Substitutions in a nanobody designed against a bacterial DUF1330 domain-containing protein

The starting design was a nanobody (VHH) that sat across a helix and neighbouring strands of its target, a bacterial DUF1330 domain-containing protein, using all three CDRs and part of its framework. Every structure and effect described here came from comparing computed models, and none was measured.

Target sequence: MTVYALNLFDIASRDEYRAYSKRSPQEVAKHGGRVVALGRFRESVTGDVEPRTVLILVEWDSKEAFDSYCNDPELADLHAHRENGASSYIWHLFDRLDDLRPLLKLE

Starting design: QVQLVESGGALVQPGGSLRLSCAASGFTSPILDMRWYRQAPGKEREWVAGMDILIKTISYEDSVKGRFTISRDDARNTVYLQMNSLKPEDTAVYYCNVYSGGSYWGQGTQVTVSS

The predicted pose of the binder on its target:
């Protein structure tokens, strides 16, 4: 089951995030992920969630693929670079839907 | 209609070279990445190399670094995998994958490295 991983964050250390970003595309690809959107904050239209400056949307082959990336002990140093390089981090998983009907049915 | 056609797979001796091609046609959305995967008999398909156009990176699986090179010809909408210093463990069916509004796969091309 394909999932989307929403990443919203601020850059806390350019050097640490650069270290992460040099290696992470390879490891993401190896574990069955790919970046499908990249954005920079423009403005808030509505909502009460404090905005973050960076948007990265990653499509993962499955929840298990995402977990394998997060839990691979050989990537502990890489994840440390992400944690040191980013702040105010929001990381959410969503199941991919073909349409909205599963969400619009009576509860 | 989207088509991905791989070619260039062959039987080759250890230490030899091959160039795989993947001709892409019929895409109407921007191409965000192009990848090569391989699947050896009895094994799961594994990522080999990728060209990520969105984040502007090229990356390789560790066992092929320095031996394989991914490239593309924008004019012909074709992605290549140059494979040098081939080893028996490189024996597999090689698949092209393109992400453009969705994930698309080619049919595969067989590479066999044997004496």
């Amino acid at each position: 089951m394909t999932v989307y991983a929403l990443n919203l964050f601020d850059i806390a250390s350019r050097d640490e995030y650069r270290a992460y970003s040099k290696r992470s595309p390879q490891e993401v690809a190896k574990h069955g992920g790919r970046v499908v959107a990249l954005g920079r904050f423009r403005e808030s239209v509505t909502g009460d969630v404090e905005p973050r400056t960076v948007l990265i949307l990653v499509e993962w082959d499955s929840k298990e693929a995402f977990d394998s990336y997060c839990n691979d002990p050989e990537l502990a140093d890489l994840h440390a670079h992400r944690e040191n390089g980013a702040s105010s981090y929001i990381w959410h998983l969503f199941d991919r839907l073909d349409d909205l009907r599963p969400l619009l049915k009576l509860e | 209609q989207v088509q991905l056609v791989e070619s260039g797979g062959a039987l080759v001796q250890p230490g030899g070279s091959l160039r795989l091609s993947c001709a892409a046609s019929g895409f109407t959305s921007p191409i965000l990445d192009m990848r090569w995967y391989r699947q050896a008999p009895g094994k799961e398909r594994e990522w080999v190399a990728g060209m990520d156009i969105l984040i502007k990176t090229i990356s390789y699986e560790d066992s092929v670094k320095g031996r394989f090179t991914i490239s593309r010809d924008d004019a012909r909408n074709t992605v290549y995998l140059q494979m040098n210093s081939l080893k028996p463990e490189d024996t597999a069916v090689y698949y092209c994958n393109v992400y453009s509004g969705g994930s698309y796969w080619g049919q595969g091309t067989q590479v066999t490295v044997s004496s």

Numbering is sequential along each chain and follows no antibody scheme. On the target's strands, Arg34 met binder Asp33, Arg35, Asn97 and Tyr99, while the nonpolar stretch from Val35 to Leu38 met binder Leu32, Leu54 and Ile55. The target's helix, from Pro25 to Lys30, faced binder Trp47, Ile55, Ser59, Asp62 and Lys65. Each mutant was compared with the template, the best design up to that point.

The first mutant carried L32T in CDR1: predicted binding worsened. Leu32 had rested against target Val36, whereas the shorter, more polar threonine found no stable partner, which may explain the loss. The starting design remained the template.

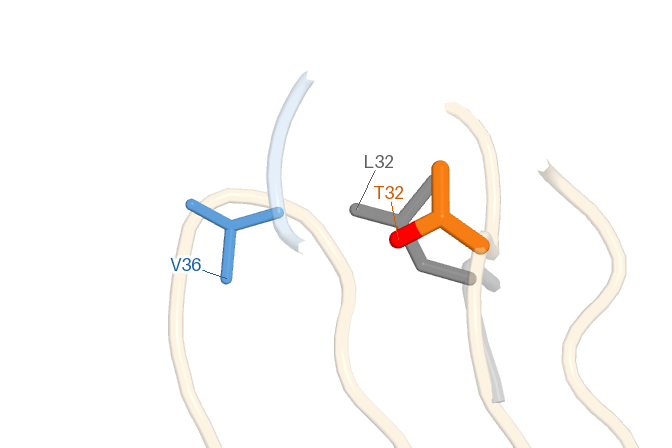
L32T beside target Val36, with the old side chain in gray, the new one in orange and the target in blue. The close-ups each come from a single predicted structure, whose polar contacts are dashed; the text follows the consensus of the predictions, so the two can differ.

According to the model, I55L/T57V in CDR2 likely had little effect on binding. Leu55 covered target Pro25, Val35 and Leu38 as isoleucine had, and Val57 settled against Pro25, which threonine had only grazed. Binder Asp62 and Lys65 lost their hydrogen bonds to target Gln26, perhaps offsetting that gain. Neither substitution was kept.

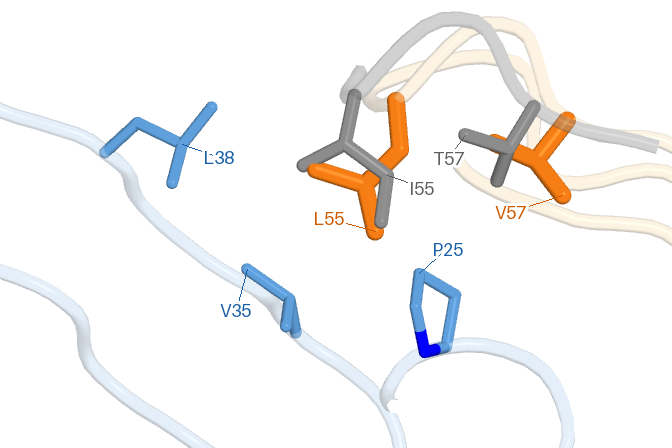
I55L/T57V with target Pro25, Val35 and Leu38.

Next came D52N/G102P, in CDR2 and CDR3, which was predicted to help binding and became the template. Asp52 had lacked a stable contact, but Asn52 hydrogen-bonded to the backbone of target Val35, plausibly because an amide can donate a hydrogen bond where a carboxylate cannot. Neither glycine nor proline at 102 engaged the target, and binder Leu32 left target Val36. This pair did not separate the two contributions.

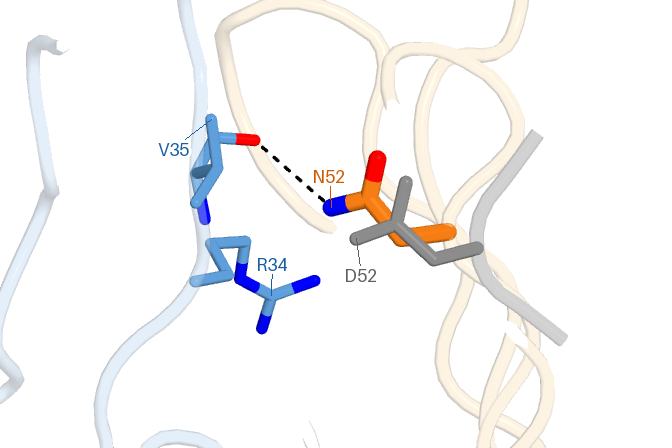
D52N with target Arg34 and Val35.

For T57Y in CDR2, predicted binding improved. Thr57 had lain against target Pro25 alone, while tyrosine spread over Lys22, Pro25 and Gln26 and hydrogen-bonded to the Lys22 backbone. A broad ring with a polar tip apparently suited this helical surface, although binder Asp62 lost its bond to Gln26. Tyr57 joined the template.

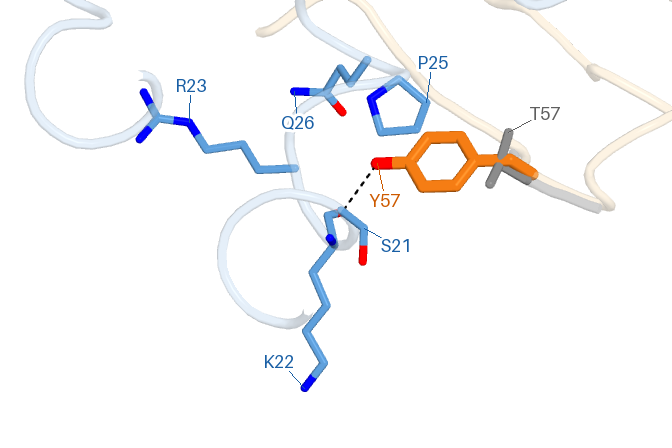
T57Y with target Lys22, Pro25 and Gln26.

The model indicated that I55V in CDR2 likely diminished binding greatly, and it was discarded. Valine retained target Val35 and Leu38 but no longer reached Pro25, suggesting that isoleucine's extra carbon served to bridge strand and helix. Binder Leu54 also lost target Ala37, and binder Lys65 its bond to target Gln26.

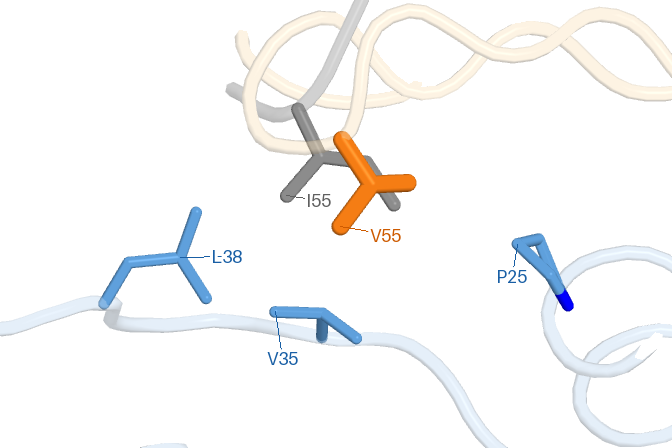
I55V with target Pro25, Val35 and Leu38.

In CDR3, N97S/S103H was predicted to hurt binding. Ser97 lost asparagine's hydrogen bond to target Arg34, and binder Asp33 lost its salt bridge to the same residue. Where Ser103 had merely brushed Arg34, histidine lay against it and hydrogen-bonded to target Glu59. Binder Tyr60, Asp62 and Gly101 also gained polar contacts with target Gln26, Lys30 and Arg96, respectively. These additions seemingly could not replace the original hold on Arg34, and the template stood.

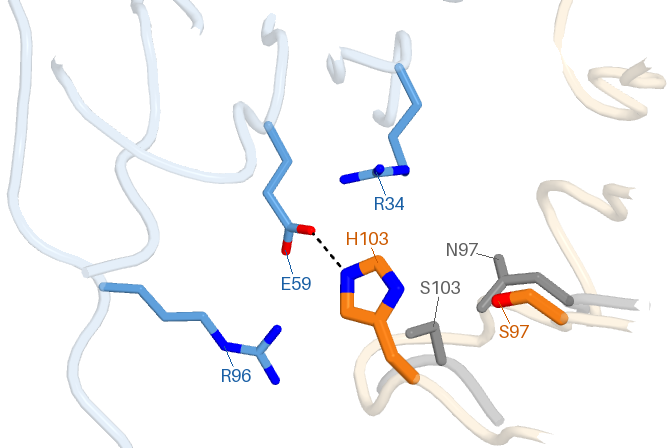
N97S/S103H with target Arg34, Glu59 and Arg96.

The next mutant carried N52D/Y57V in CDR2: predicted binding worsened sharply. Asp52 gave up the hydrogen bond to the target's Val35 backbone, and Val57 kept only target Pro25 among tyrosine's partners. The loop had thus lost backbone bonds on both strand and helix, a likely cause of the decline, and the pair was dropped.

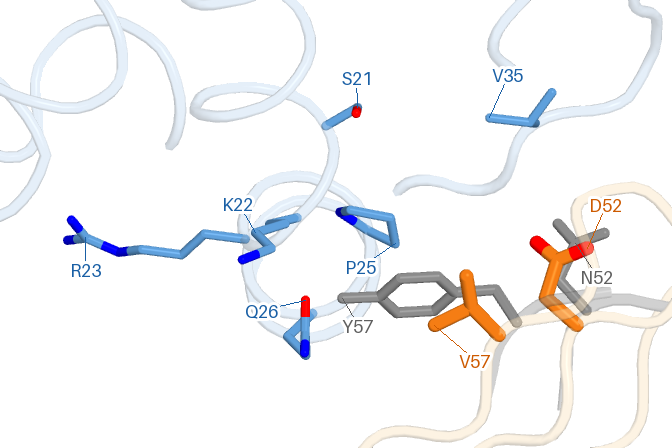
N52D/Y57V with target Lys22, Pro25, Gln26 and Val35.

By the model's account, R35S/Y99K, in CDR1 and CDR3, likely weakened binding severely. In the template, which was retained, Arg35 touched target Ala29 and Arg34 and bonded to the Gly33 backbone, while Tyr99 covered target Arg34, Val36 and Glu59 and bonded to Glu59. The mutant could not be placed reliably, so its contacts were unknown. Serine presumably lacked the reach, and lysine may have been repelled by Arg34.

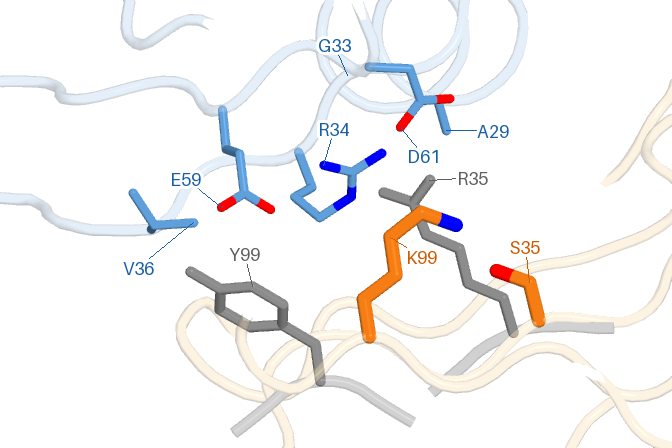
R35S/Y99K with target Ala29, Gly33, Arg34, Val36 and Glu59.

Taken alone, N52D was predicted to hurt binding. Aspartate only skimmed target Val35, where asparagine had bonded to the backbone. Since the two are nearly the same size, this reversion pointed to a benefit from the neutral amide itself, and Asn52 stayed.

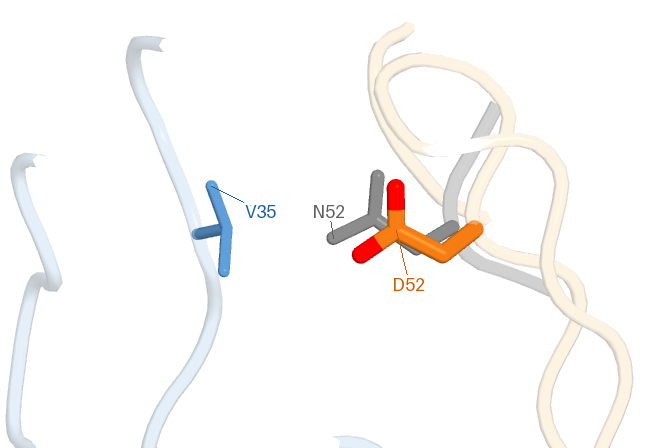
N52D with target Val35.

With I55A, modelled binding worsened greatly. Alanine kept target Val35 but lost Pro25 and Leu38. Its neighbours loosened too, binder Leu54 leaving Val35 and binder Tyr57 losing target Gln26 and the Lys22 backbone bond. As with valine, a short side chain seemed unable to seat CDR2, and Ile55 was retained.

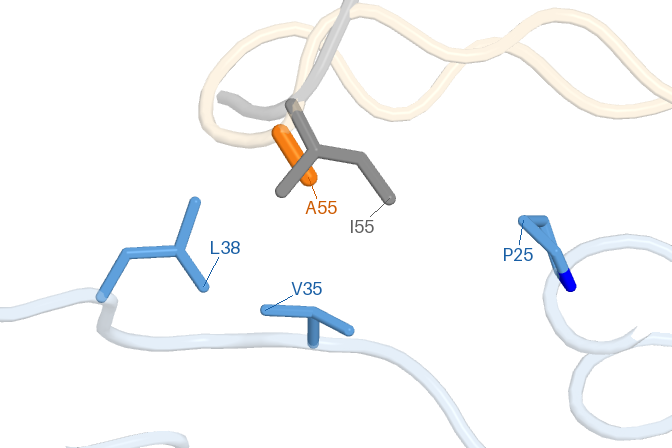
I55A with target Pro25, Val35 and Leu38.

The model suggested that L32F/Y99R likely diminished binding by a wide margin, leaving the template unchanged. Leu32 had no stable contact by this stage, whereas Tyr99 lay across target Arg34, Val36 and Glu59. No dependable arrangement emerged for the mutant. Trading the ring for a positive charge near Arg34 was again a plausible cause, but the bulkier Phe32 could not be excluded.

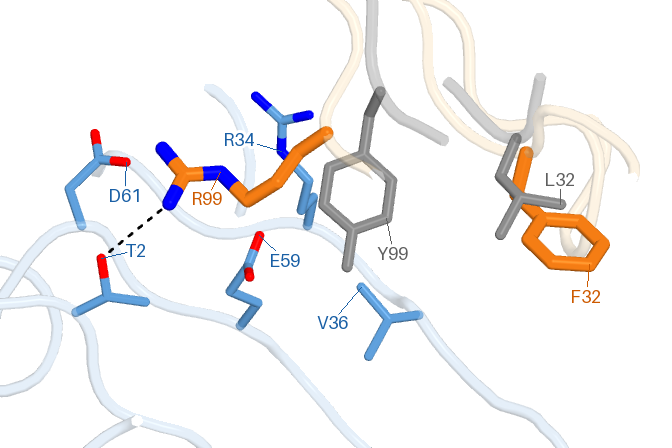
L32F/Y99R with target Arg34, Val36 and Glu59.

Y57V was then examined by itself and was predicted to hurt binding. Valine touched target Pro25 but not Lys22 or Gln26, and a restored bond from binder Asp62 to Gln26 apparently did not compensate. Like N52D, it cost less than the two together, suggesting that both Asn52 and Tyr57 contributed. Tyr57 stayed.

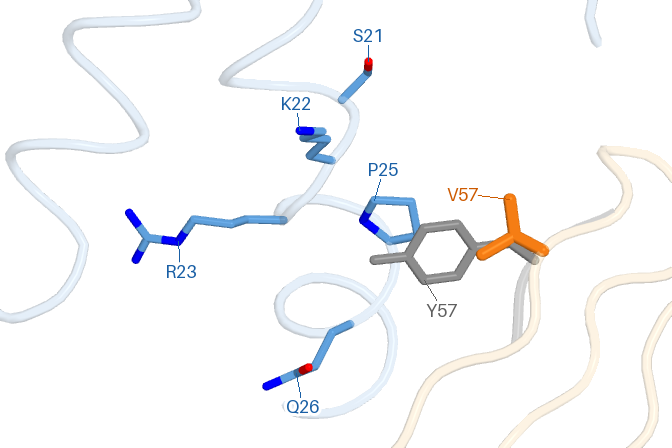
Y57V with target Lys22, Pro25 and Gln26.

The following mutant carried D33N in CDR1: predicted binding fell steeply. Asp33 had formed a salt bridge with target Arg34, and with asparagine the model found no trustworthy placement. Because the substitution preserved size while removing charge, the charge was probably what mattered. The template kept Asp33.

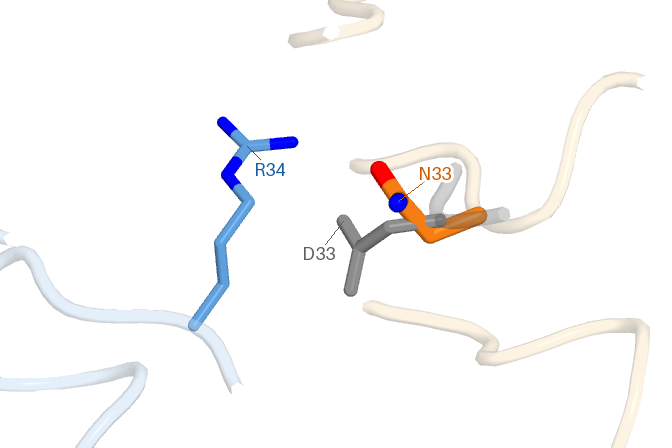
D33N, laid onto the template's pose, with target Arg34.

According to the model, D33N/L54H likely reduced binding drastically and was set aside. It removed the charge facing target Arg34 and put a polar ring where Leu54 had lain along target Val35, Val36 and Ala37. Its position on the target was uncertain, and since D33N alone had been so damaging, the histidine could not be judged.

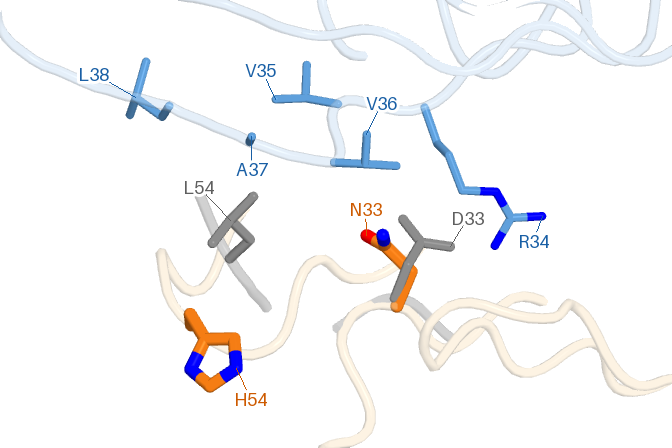
D33N/L54H, laid onto the template's pose, with target Arg34 through Leu38.

In CDR2, I53L/L54V was predicted to help binding and became the template. Position 53 made no lasting contact with either side chain, and Val54 kept target Val36 and Ala37 while giving up Val35. The contacts did not explain the gain, and neither substitution was tested alone.

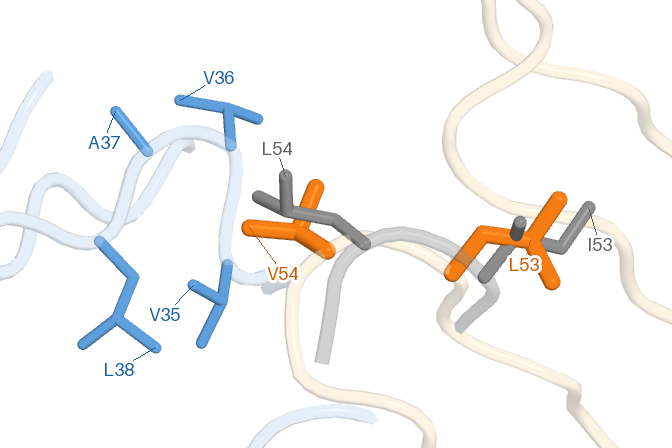
I53L/L54V with target Val35 through Leu38.

For D33S/Y99F, predicted binding worsened greatly, and the template stood. Serine removed the charge that paired with target Arg34, and phenylalanine lacked the hydroxyl that presumably bonded to target Glu59. The complex could not be modelled with confidence. Given D33N, the lost charge may have sufficed, leaving the hydroxyl's value unresolved.

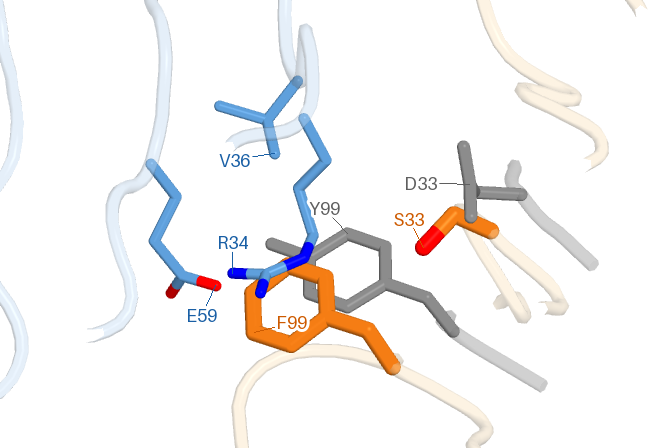
D33S/Y99F with target Arg34, Val36 and Glu59.

The best design overall carried D52N/I53L/L54V/T57Y/G102P. Its interface was modelled with confidence, and its predicted binding was far better than that of the starting design.

Final design: QVQLVESGGALVQPGGSLRLSCAASGFTSPILDMRWYRQAPGKEREWVAGMNLVIKYISYEDSVKGRFTISRDDARNTVYLQMNSLKPEDTAVYYCNVYSGPSYWGQGTQVTVSS

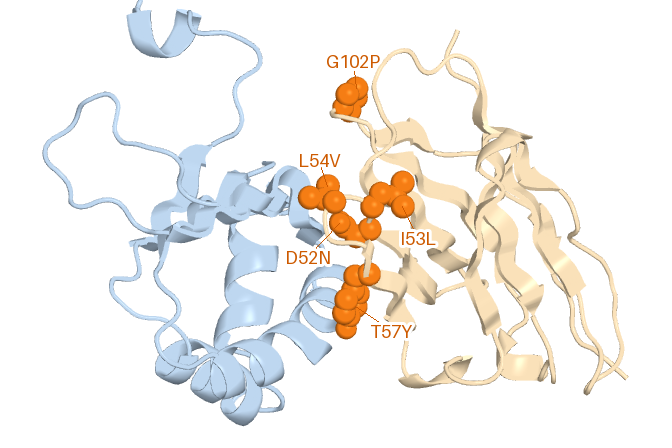
The final complex, with the target in pale blue, the binder in pale orange and side chains differing from the start as orange spheres.

The predictions favored a binder that surrounded target Arg34 and spanned the adjoining strand and helix. Around Arg34, they favored a negative charge at binder position 33 and, on evidence from paired substitutions only, retention of Arg35, Asn97 and Tyr99. In CDR2, they favored a neutral amide at 52 for the target's Val35 backbone, a hydrophobic side chain at 55 long enough to reach target Pro25 and Leu38, and tyrosine at 57 along the helix. Leu53 and Val54 were favored as a pair, while framework Trp47 lay on the helix but was never varied. The changes to avoid were neutralizing Asp33, shortening Ile55, placing aspartate at 52, replacing Tyr57 with a small residue and, less certainly, putting a positive charge at 99 or gaining peripheral contacts at the expense of those to Arg34.